A methionine near the C-terminus of the target, protein NATD1 from Rhagoletis, marks the site studied here. It sits in a loop, within a surface that also takes in hydrophobic, polar and charged residues from strands and helices. The binder is a 68-residue helical minibinder.

Target sequence: MLSRFYGLAITKIHPTMRMFCVNGSTKLHVQHSLDENQFFVDVGPLRAHLDYEKEGRRMRIVHTEVPSAIEGRGLGKFLAKEALEYAAKNDLNLKVDCEFVQHYINKYEPKYIKLMSE

Starting design: MSRKERLILLLERGYERAKKRGNLYKSYKFFKVLQKIKKNPDISAEEIEKKIRYWFDDDPEFMKEIKQ

Backbone model:
Amino acid sequence: MLSRFYGLAITKIHPTMRMFCVNGSTKLHVQHSLDENQFFVDVGPLRAHLDYEKEGRRMRIVHTEVPSAIEGRGLGKFLAKEALEYAAKNDLNLKVDCEFVQHYINKYEPKYIKLMSE
Amino acid sequence: MSRKERLILLLERGYERAKKRGNLYKSYKFFKVLQKIKKNPDISAEEIEKKIRYWFDDDPEFMKEIKQ
């Protein structure tokens, strides 16, 4: 089966998004499992992930984990960015109990501090 | 000093420590609780303690100060 769609390859890596290959490179996408309350990126058998709890409009970011074998690639930053954008887009009341994401907000994205509306 | 006055003092000291250390997220947690107190001067100590537990349950050092 051939796919000639511009900028798109026929590689499905996760249930909610398609990874595609352009000019011999692979573009990674953060996946979001609503059933597991998890943002993640799979790299082979390893998973970098961010876990949260959600009740109504309250979102509590609990934990971020990047396996040591795939550190240094910015995966934690991608996970934090996607989780914060999700909270902002859905007008969620944010509580960040994860030191990594707190540091990310302090260093890169202080605008998300205002999502702590409670 | 009343319980409410002690809680406010501890929140103010926590705010100043976090601000001095440049921890924007933690300083904002203190600020939010202090702002709620300012906007509702009749807030009870019990309600203040509830807000403190919600925002600072991940901060055992501060929670220890609160319980003393």
């Amino acid at each position: 089966m051939l796919s000639r769609f511009y900028g798109l390859a026929i590689t499905k890596i996760h249930p909610t998004m398609r990874m595609f290959c352009v000019n011999g490179s692979t573009k990674l996408h953060v996946q979001h499992s609503l059933d597991e309350n998890q943002f993640f990126v799979d790299v082979g058998p390893l998973r970098a992930h961010l876990d949260y709890e959600k009740e109504g409009r309250r979102m509590r970011i609990v934990h971020t984990e990047v396996p040591s074998a795939i550190e240094g690639r910015g995966l934690g930053k991608f996970l934090a960015k996607e989780a914060l954008e999700y909270a902002a887009k859905n007008d969620l009341n944010l509580k960040v109990d994860c030191e990594f994401v707190q540091h990310y907000i302090n260093k890169y994205e202080p605008k998300y501090i205002k999502l702590m509306s409670e | 000093m009343s319980r409410k006055e002690r809680l406010i003092l501890l929140l103010e000291r926590g705010y100043e420590r976090a601000k001095k250390r440049g921890n924007l997220y933690k300083s904002y947690k203190f600020f939010k609780v202090l702002q709620k107190i300012k906007k509702n001067p009749d807030i009870s100590a019990e309600e203040i303690e509830k807000k403190i537990r919600y925002w600072f349950d991940d901060d055992p050092e501060f929670m220890k100060e609160i319980k003393q």

Every structure and every effect on binding described here is computed, not measured.

At the start, binder helix 2 lays Y25, Y28 and K29 against that methionine, target M116. Binder Y25 also hydrogen-bonds to the backbone of target V96, while binder N23 and the backbones of L24 and Y25 bond to target N106. From binder helix 3, Y54 and W55 rest on target K95, and W55 reaches target M116 and E118. The following binder loop brings two acids, D57 and D58, close to target D97. Each mutant is made from the best design so far, called the working design, and compared with it.

## Mutant 1: K51R and D57N

Looking at K51R with D57N, the predicted verdict on binding is favorable. In helix 3, K51 has no lasting contact, whereas R51 forms a salt bridge with target E118. In the loop, D57 pairs with target K95 but sits near the like charge of target D97; neutral N57 hydrogen-bonds to both. Binder W55 also gains contact with target S117. The new ion pair and the relief of repulsion are both plausible causes, and this mutant cannot separate them. Both mutations are kept.

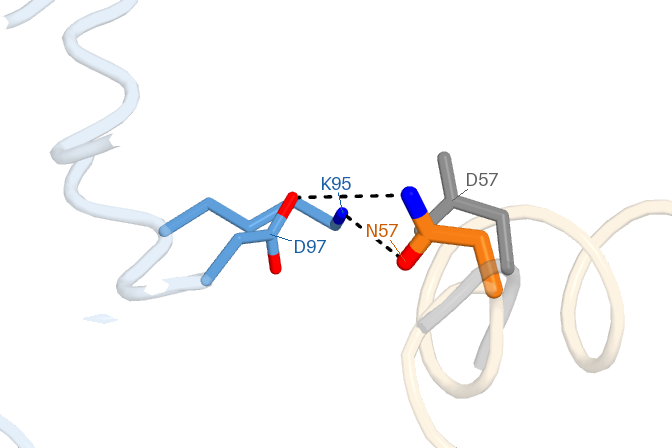
D57N beside target K95 and D97, with the old side chain in gray, the new one in orange and target residues in blue. Each close-up shows one of several predicted models, with close polar atoms joined by dashes; some don't hold up in repeat predictions, and the text doesn't count them.

## Mutant 2: R51F

In silico, the affinity of the R51F mutant declines relative to the working design. Phenylalanine cannot pair with target E118 and finds no other stable contact. Since this mutation is made alone, it suggests that the salt bridge contributes to the interface. R51 stays.

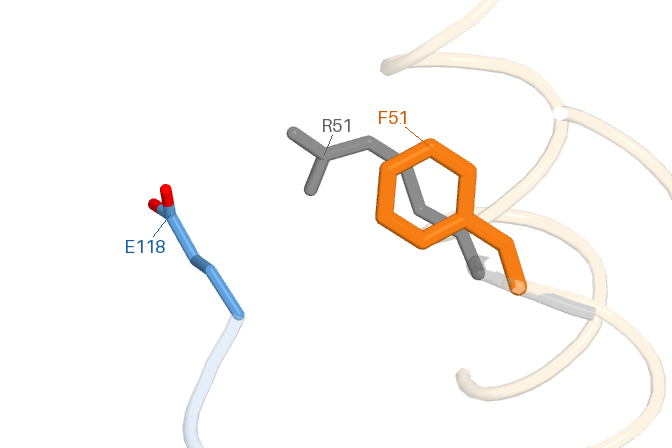
R51F beside target E118.

## Mutant 3: K67N

Under K67N, predicted affinity for the target holds steady. Position 67 lies in binder helix 4, where neither lysine nor asparagine engages the target, which probably explains the indifference. The mutation is not adopted.

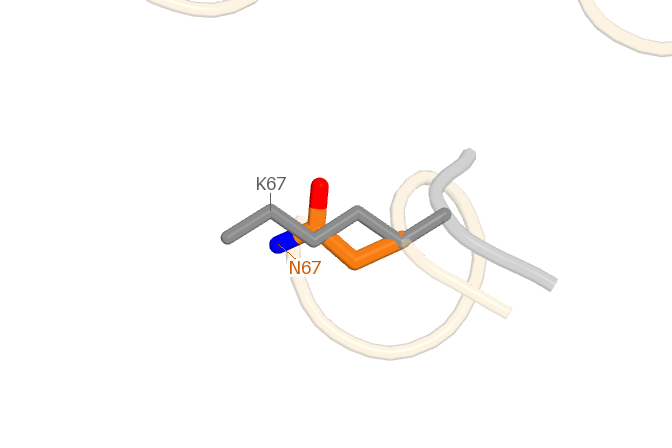
K67N, with no target residue near enough to draw.

## Mutant 4: Y25E and D58E

Following Y25E and D58E, the modelled complex shows severely impaired binding. In the working design, the Y25 ring lies against target V96, Q102 and M116, and binder D58 hydrogen-bonds to target Q102. The mutant cannot be placed reliably, so its contacts are unknown. Putting a charge where a ring meets hydrophobic side chains is a likely cost, although D58E may share the blame. Neither is kept.

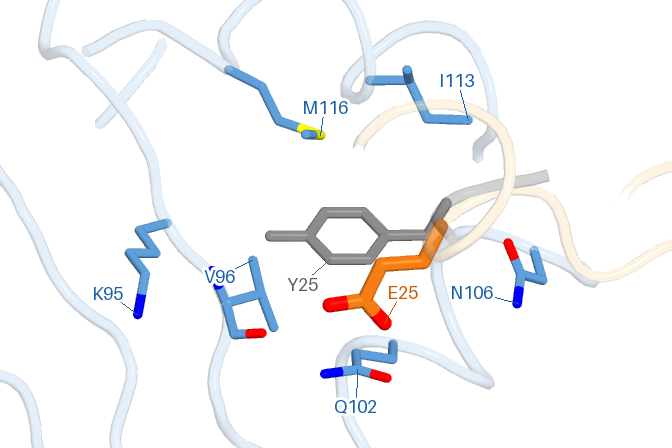
Y25E laid onto the working design's pose, near target V96, Q102, N106 and M116.

## Mutant 5: Y25Q and W55K

The change to Y25Q and W55K is predicted to hurt binding badly. It removes two aromatic rings that meet target M116 from different helices, and no dependable binding geometry emerges. Glutamine and lysine offer no comparable flat surface, and the lysine might also be repelled by target K95. Their separate effects are unknown, and both are discarded.

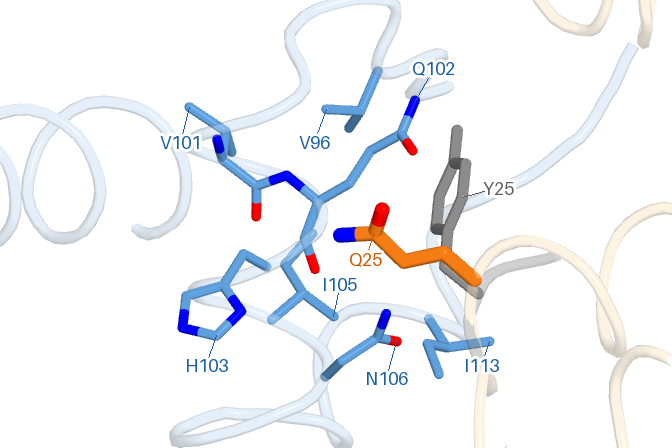
Y25Q superimposed on the working design's pose, near target V96, Q102, I105 and N106.

## Mutant 6: Y28F and D58E

From what the model says, Y28F with D58E likely diminishes binding. F28 lacks the tyrosine hydroxyl but still touches target I113 and M116. Binder E58 loses the hydrogen bond to target Q102 and lies against target D97, acid against acid. That makes the longer carboxylate a reasonable suspect, though an effect of Y28F cannot be excluded. The working design is unchanged.

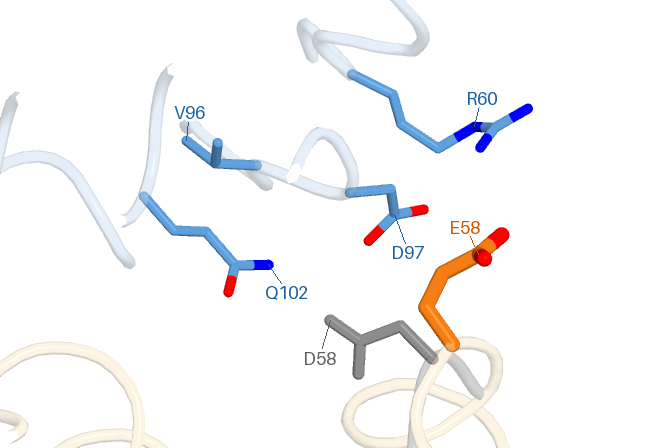
D58E among target R60, V96, D97 and Q102.

## Mutant 7: R51N and N57G

For R51N with N57G, the computed verdict is strongly unfavorable. The mutant's position on the target is uncertain, but its chemistry suggests two losses. Asparagine has no charge to pair with target E118, and glycine has no side chain to bond to target K95 and D97. Glycine may also loosen the binder loop. R51 and N57 remain.

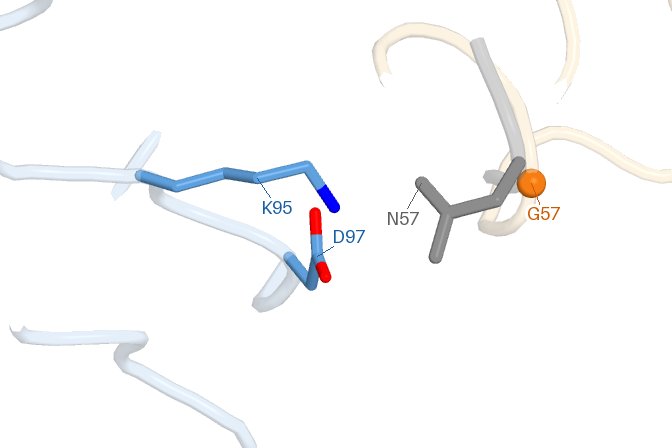
N57G beside target K95 and D97.

## Mutant 8: N23H and Y54R

In silico, affinity with N23H and Y54R falls far below that of the working design. Binder N23, in the loop before helix 2, normally bonds to target N106, and Y54 lies along target K95. No trustworthy complex is obtained. Arginine beside that lysine could be repelled, and histidine could fit poorly where a small amide served. Both mutations are dropped.

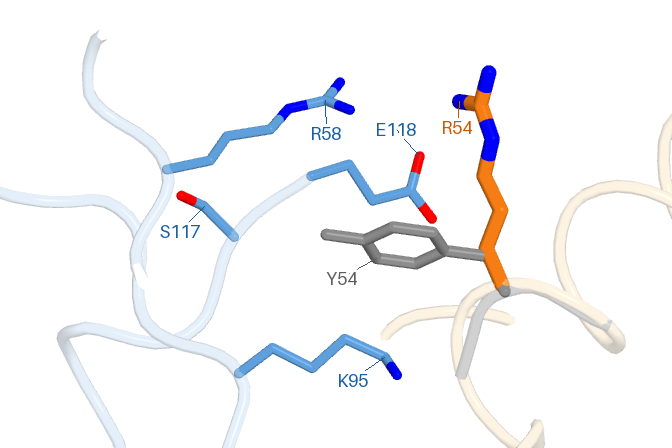
Y54R laid onto the working design's pose, near target R58, K95, S117 and E118.

## Mutant 9: N23D and V33I

Under N23D and V33I, predicted affinity goes up. D23 hydrogen-bonds to target N106 as N23 does, and position 33 in helix 2 has no persistent target contact with either side chain. The contacts therefore do not explain the gain. Aspartate often stabilizes the start of a helix, and isoleucine might improve the binder's internal packing, but both ideas are conjecture. The pair joins the working design.

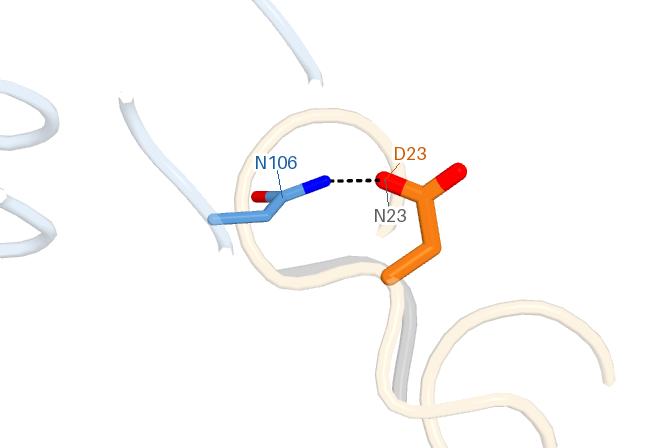
N23D beside target N106.

## Mutant 10: Y28M

Following Y28M, the modelled complex shows greatly improved binding. Methionine contacts the same target residues as tyrosine, I113 and M116. One helical turn away, however, binder K32 now rests on target M116 and hydrogen-bonds to its backbone. A slim, flexible side chain may fit this hydrophobic patch better than a rigid ring, letting helix 2 settle against the target loop. M28 is carried forward.

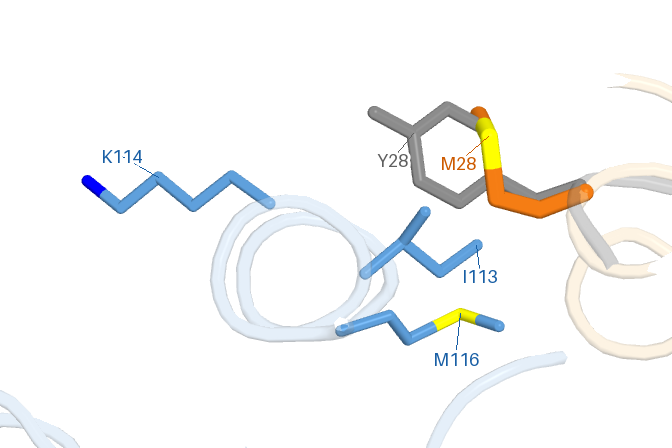
Y28M beside target I113, K114 and M116.

## Mutant 11: N57H and D58H

The double change N57H and D58H is expected to hurt binding severely. In the working design, these loop residues hydrogen-bond to target K95, D97 and Q102; the mutant has no convincing placement. Two adjacent imidazole rings may be too bulky to reproduce those bonds. Neither is retained.

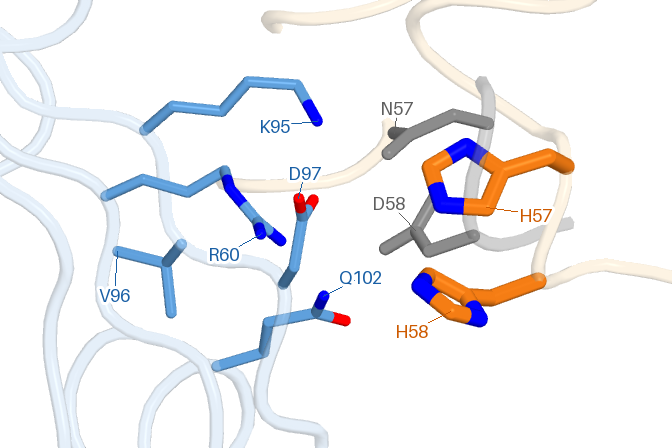
N57H and D58H near target R60, K95, D97 and Q102.

## Mutant 12: K29Y and R51Y

According to the model, K29Y with R51Y likely diminishes binding by a wide margin. Binder K29 by now only grazes target Q102 and M116, while R51 holds the salt bridge to target E118. The new contacts cannot be assigned. Tyrosine at 51 must forfeit the ion pair, as phenylalanine does, and a ring at 29 may add crowding. Both are set aside.

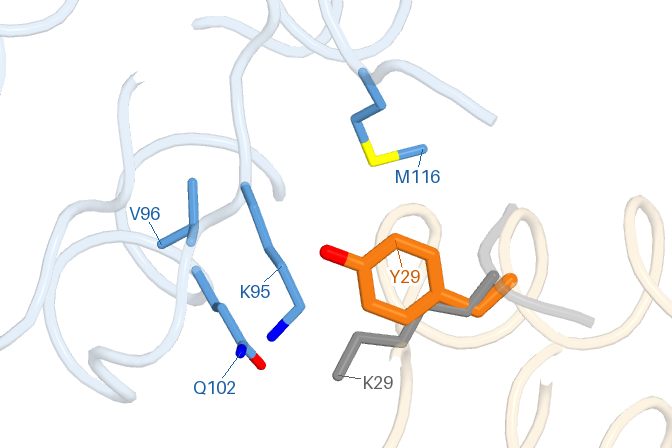
K29Y near target K95, V96, Q102 and M116.

## Mutant 13: Y25W and Y54L

Looking at Y25W with Y54L, the predicted verdict is heavily unfavorable. No reliable arrangement is found. Tryptophan is larger than tyrosine and lacks the hydroxyl that bonds to the backbone of target V96. Leucine removes the ring that binder Y54 spreads over target K95 and E118. Either could be responsible, so hydrophobic character alone seems insufficient for this pair. Both tyrosines stay.

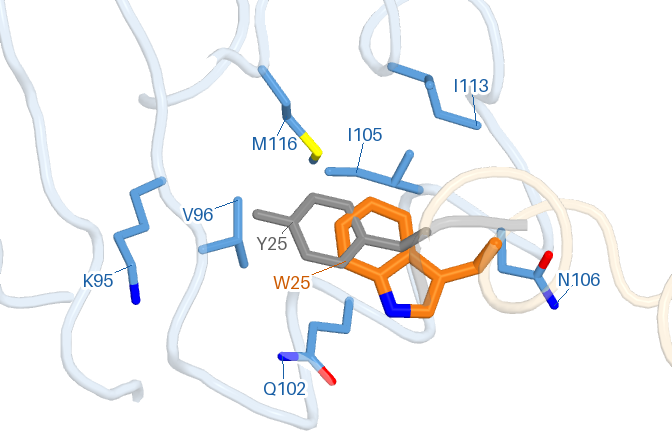
Y25W among target V96, Q102, I105, N106 and M116.

## Mutant 14: K29M and D58I

In silico, affinity with K29M and D58I is on par with the working design. M29 brushes target M116, much as lysine does. Binder I58 still touches target D97, shedding the charge repulsion but also the hydrogen bond to target Q102, and binder Y25 gains contact with target I105. Gains and losses may cancel. Neither original charge appears essential, at least when both go together. The pair is not adopted.

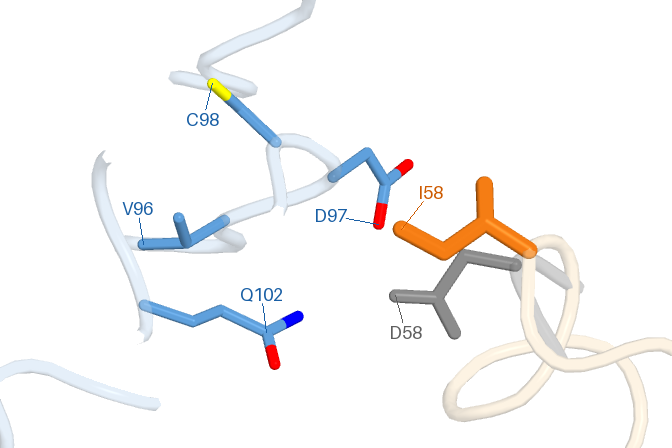
D58I near target V96, D97, C98 and Q102.

## Mutant 15: W55Q and N57S

Under W55Q and N57S, computed affinity drops sharply. Binder W55 spans target K95, M116, S117 and E118 and hydrogen-bonds to the last of these. Glutamine probably cannot cover that surface, and serine may be too short to bridge target K95 and D97. With the mutant's placement unresolved, neither explanation can be confirmed. W55 and N57 are retained.

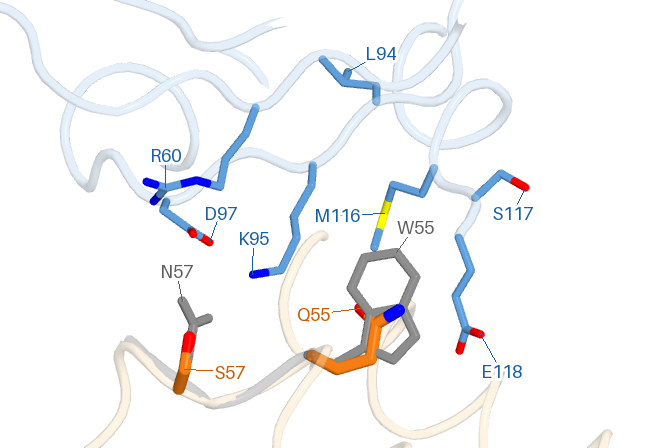
W55Q and N57S laid onto the working design's pose, near target K95, D97, M116, S117 and E118.

## Mutant 16: K29N

Following K29N, the predicted complex shows much weaker binding. Asparagine, like lysine, makes only glancing contact with target M116, but losses appear elsewhere: binder M28 leaves target M116, and binder N57 loses its bond to target D97. Since methionine is tolerated here alongside D58I, a long, flexible side chain may help seat the binder, whatever its charge. A light contact is thus no guarantee that a position is free to vary. K29 stays.

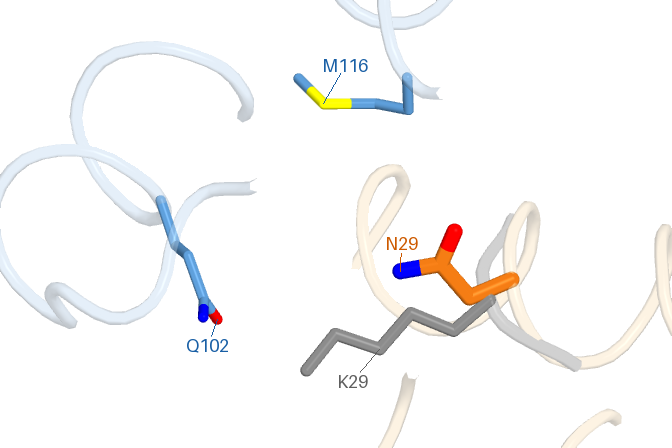
K29N beside target Q102 and M116.

## What the target favors

The best design overall is mutant 10, which carries N23D, Y28M, V33I, K51R and D57N. It is predicted to bind far better than the starting design, and its interface is modelled with confidence.

Final design: MSRKERLILLLERGYERAKKRGDLYKSMKFFKILQKIKKNPDISAEEIEKRIRYWFNDDPEFMKEIKQ

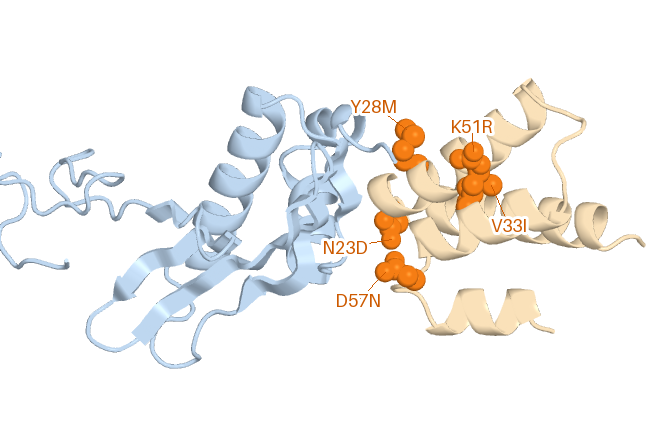
The final complex, with the target in pale blue, the binder in pale orange and side chains that differ from the start as orange spheres.

The predictions favor a binder that surrounds target M116 with well-fitted, largely nonpolar side chains: tyrosine at 25, which also bonds to the backbone of target V96, flexible methionine at 28, and broad tryptophan at 55. Binder K32 adds a bond to the backbone of target M116, and binder Y54 covers target K95. Methionine at 28 has the direct support of a single mutation, whereas the aromatics at 25, 54 and 55 are replaced only in double mutants, all of which fare much worse.

Around this center, the predictions favor matched polar partners: arginine at 51 for target E118, neutral asparagine at 57 between target K95 and D97, and a small hydrogen-bonding residue at 23 for target N106, with aspartate preferred in company with I33. Binder position 29 seems to need a long, flexible side chain, and position 58 accepts aspartate or, alongside M29, isoleucine. The predictions argue against replacing the interface aromatics, removing the charge at 51 or shortening 29 to asparagine and, less certainly, against extending a longer acid from 58 toward target D97.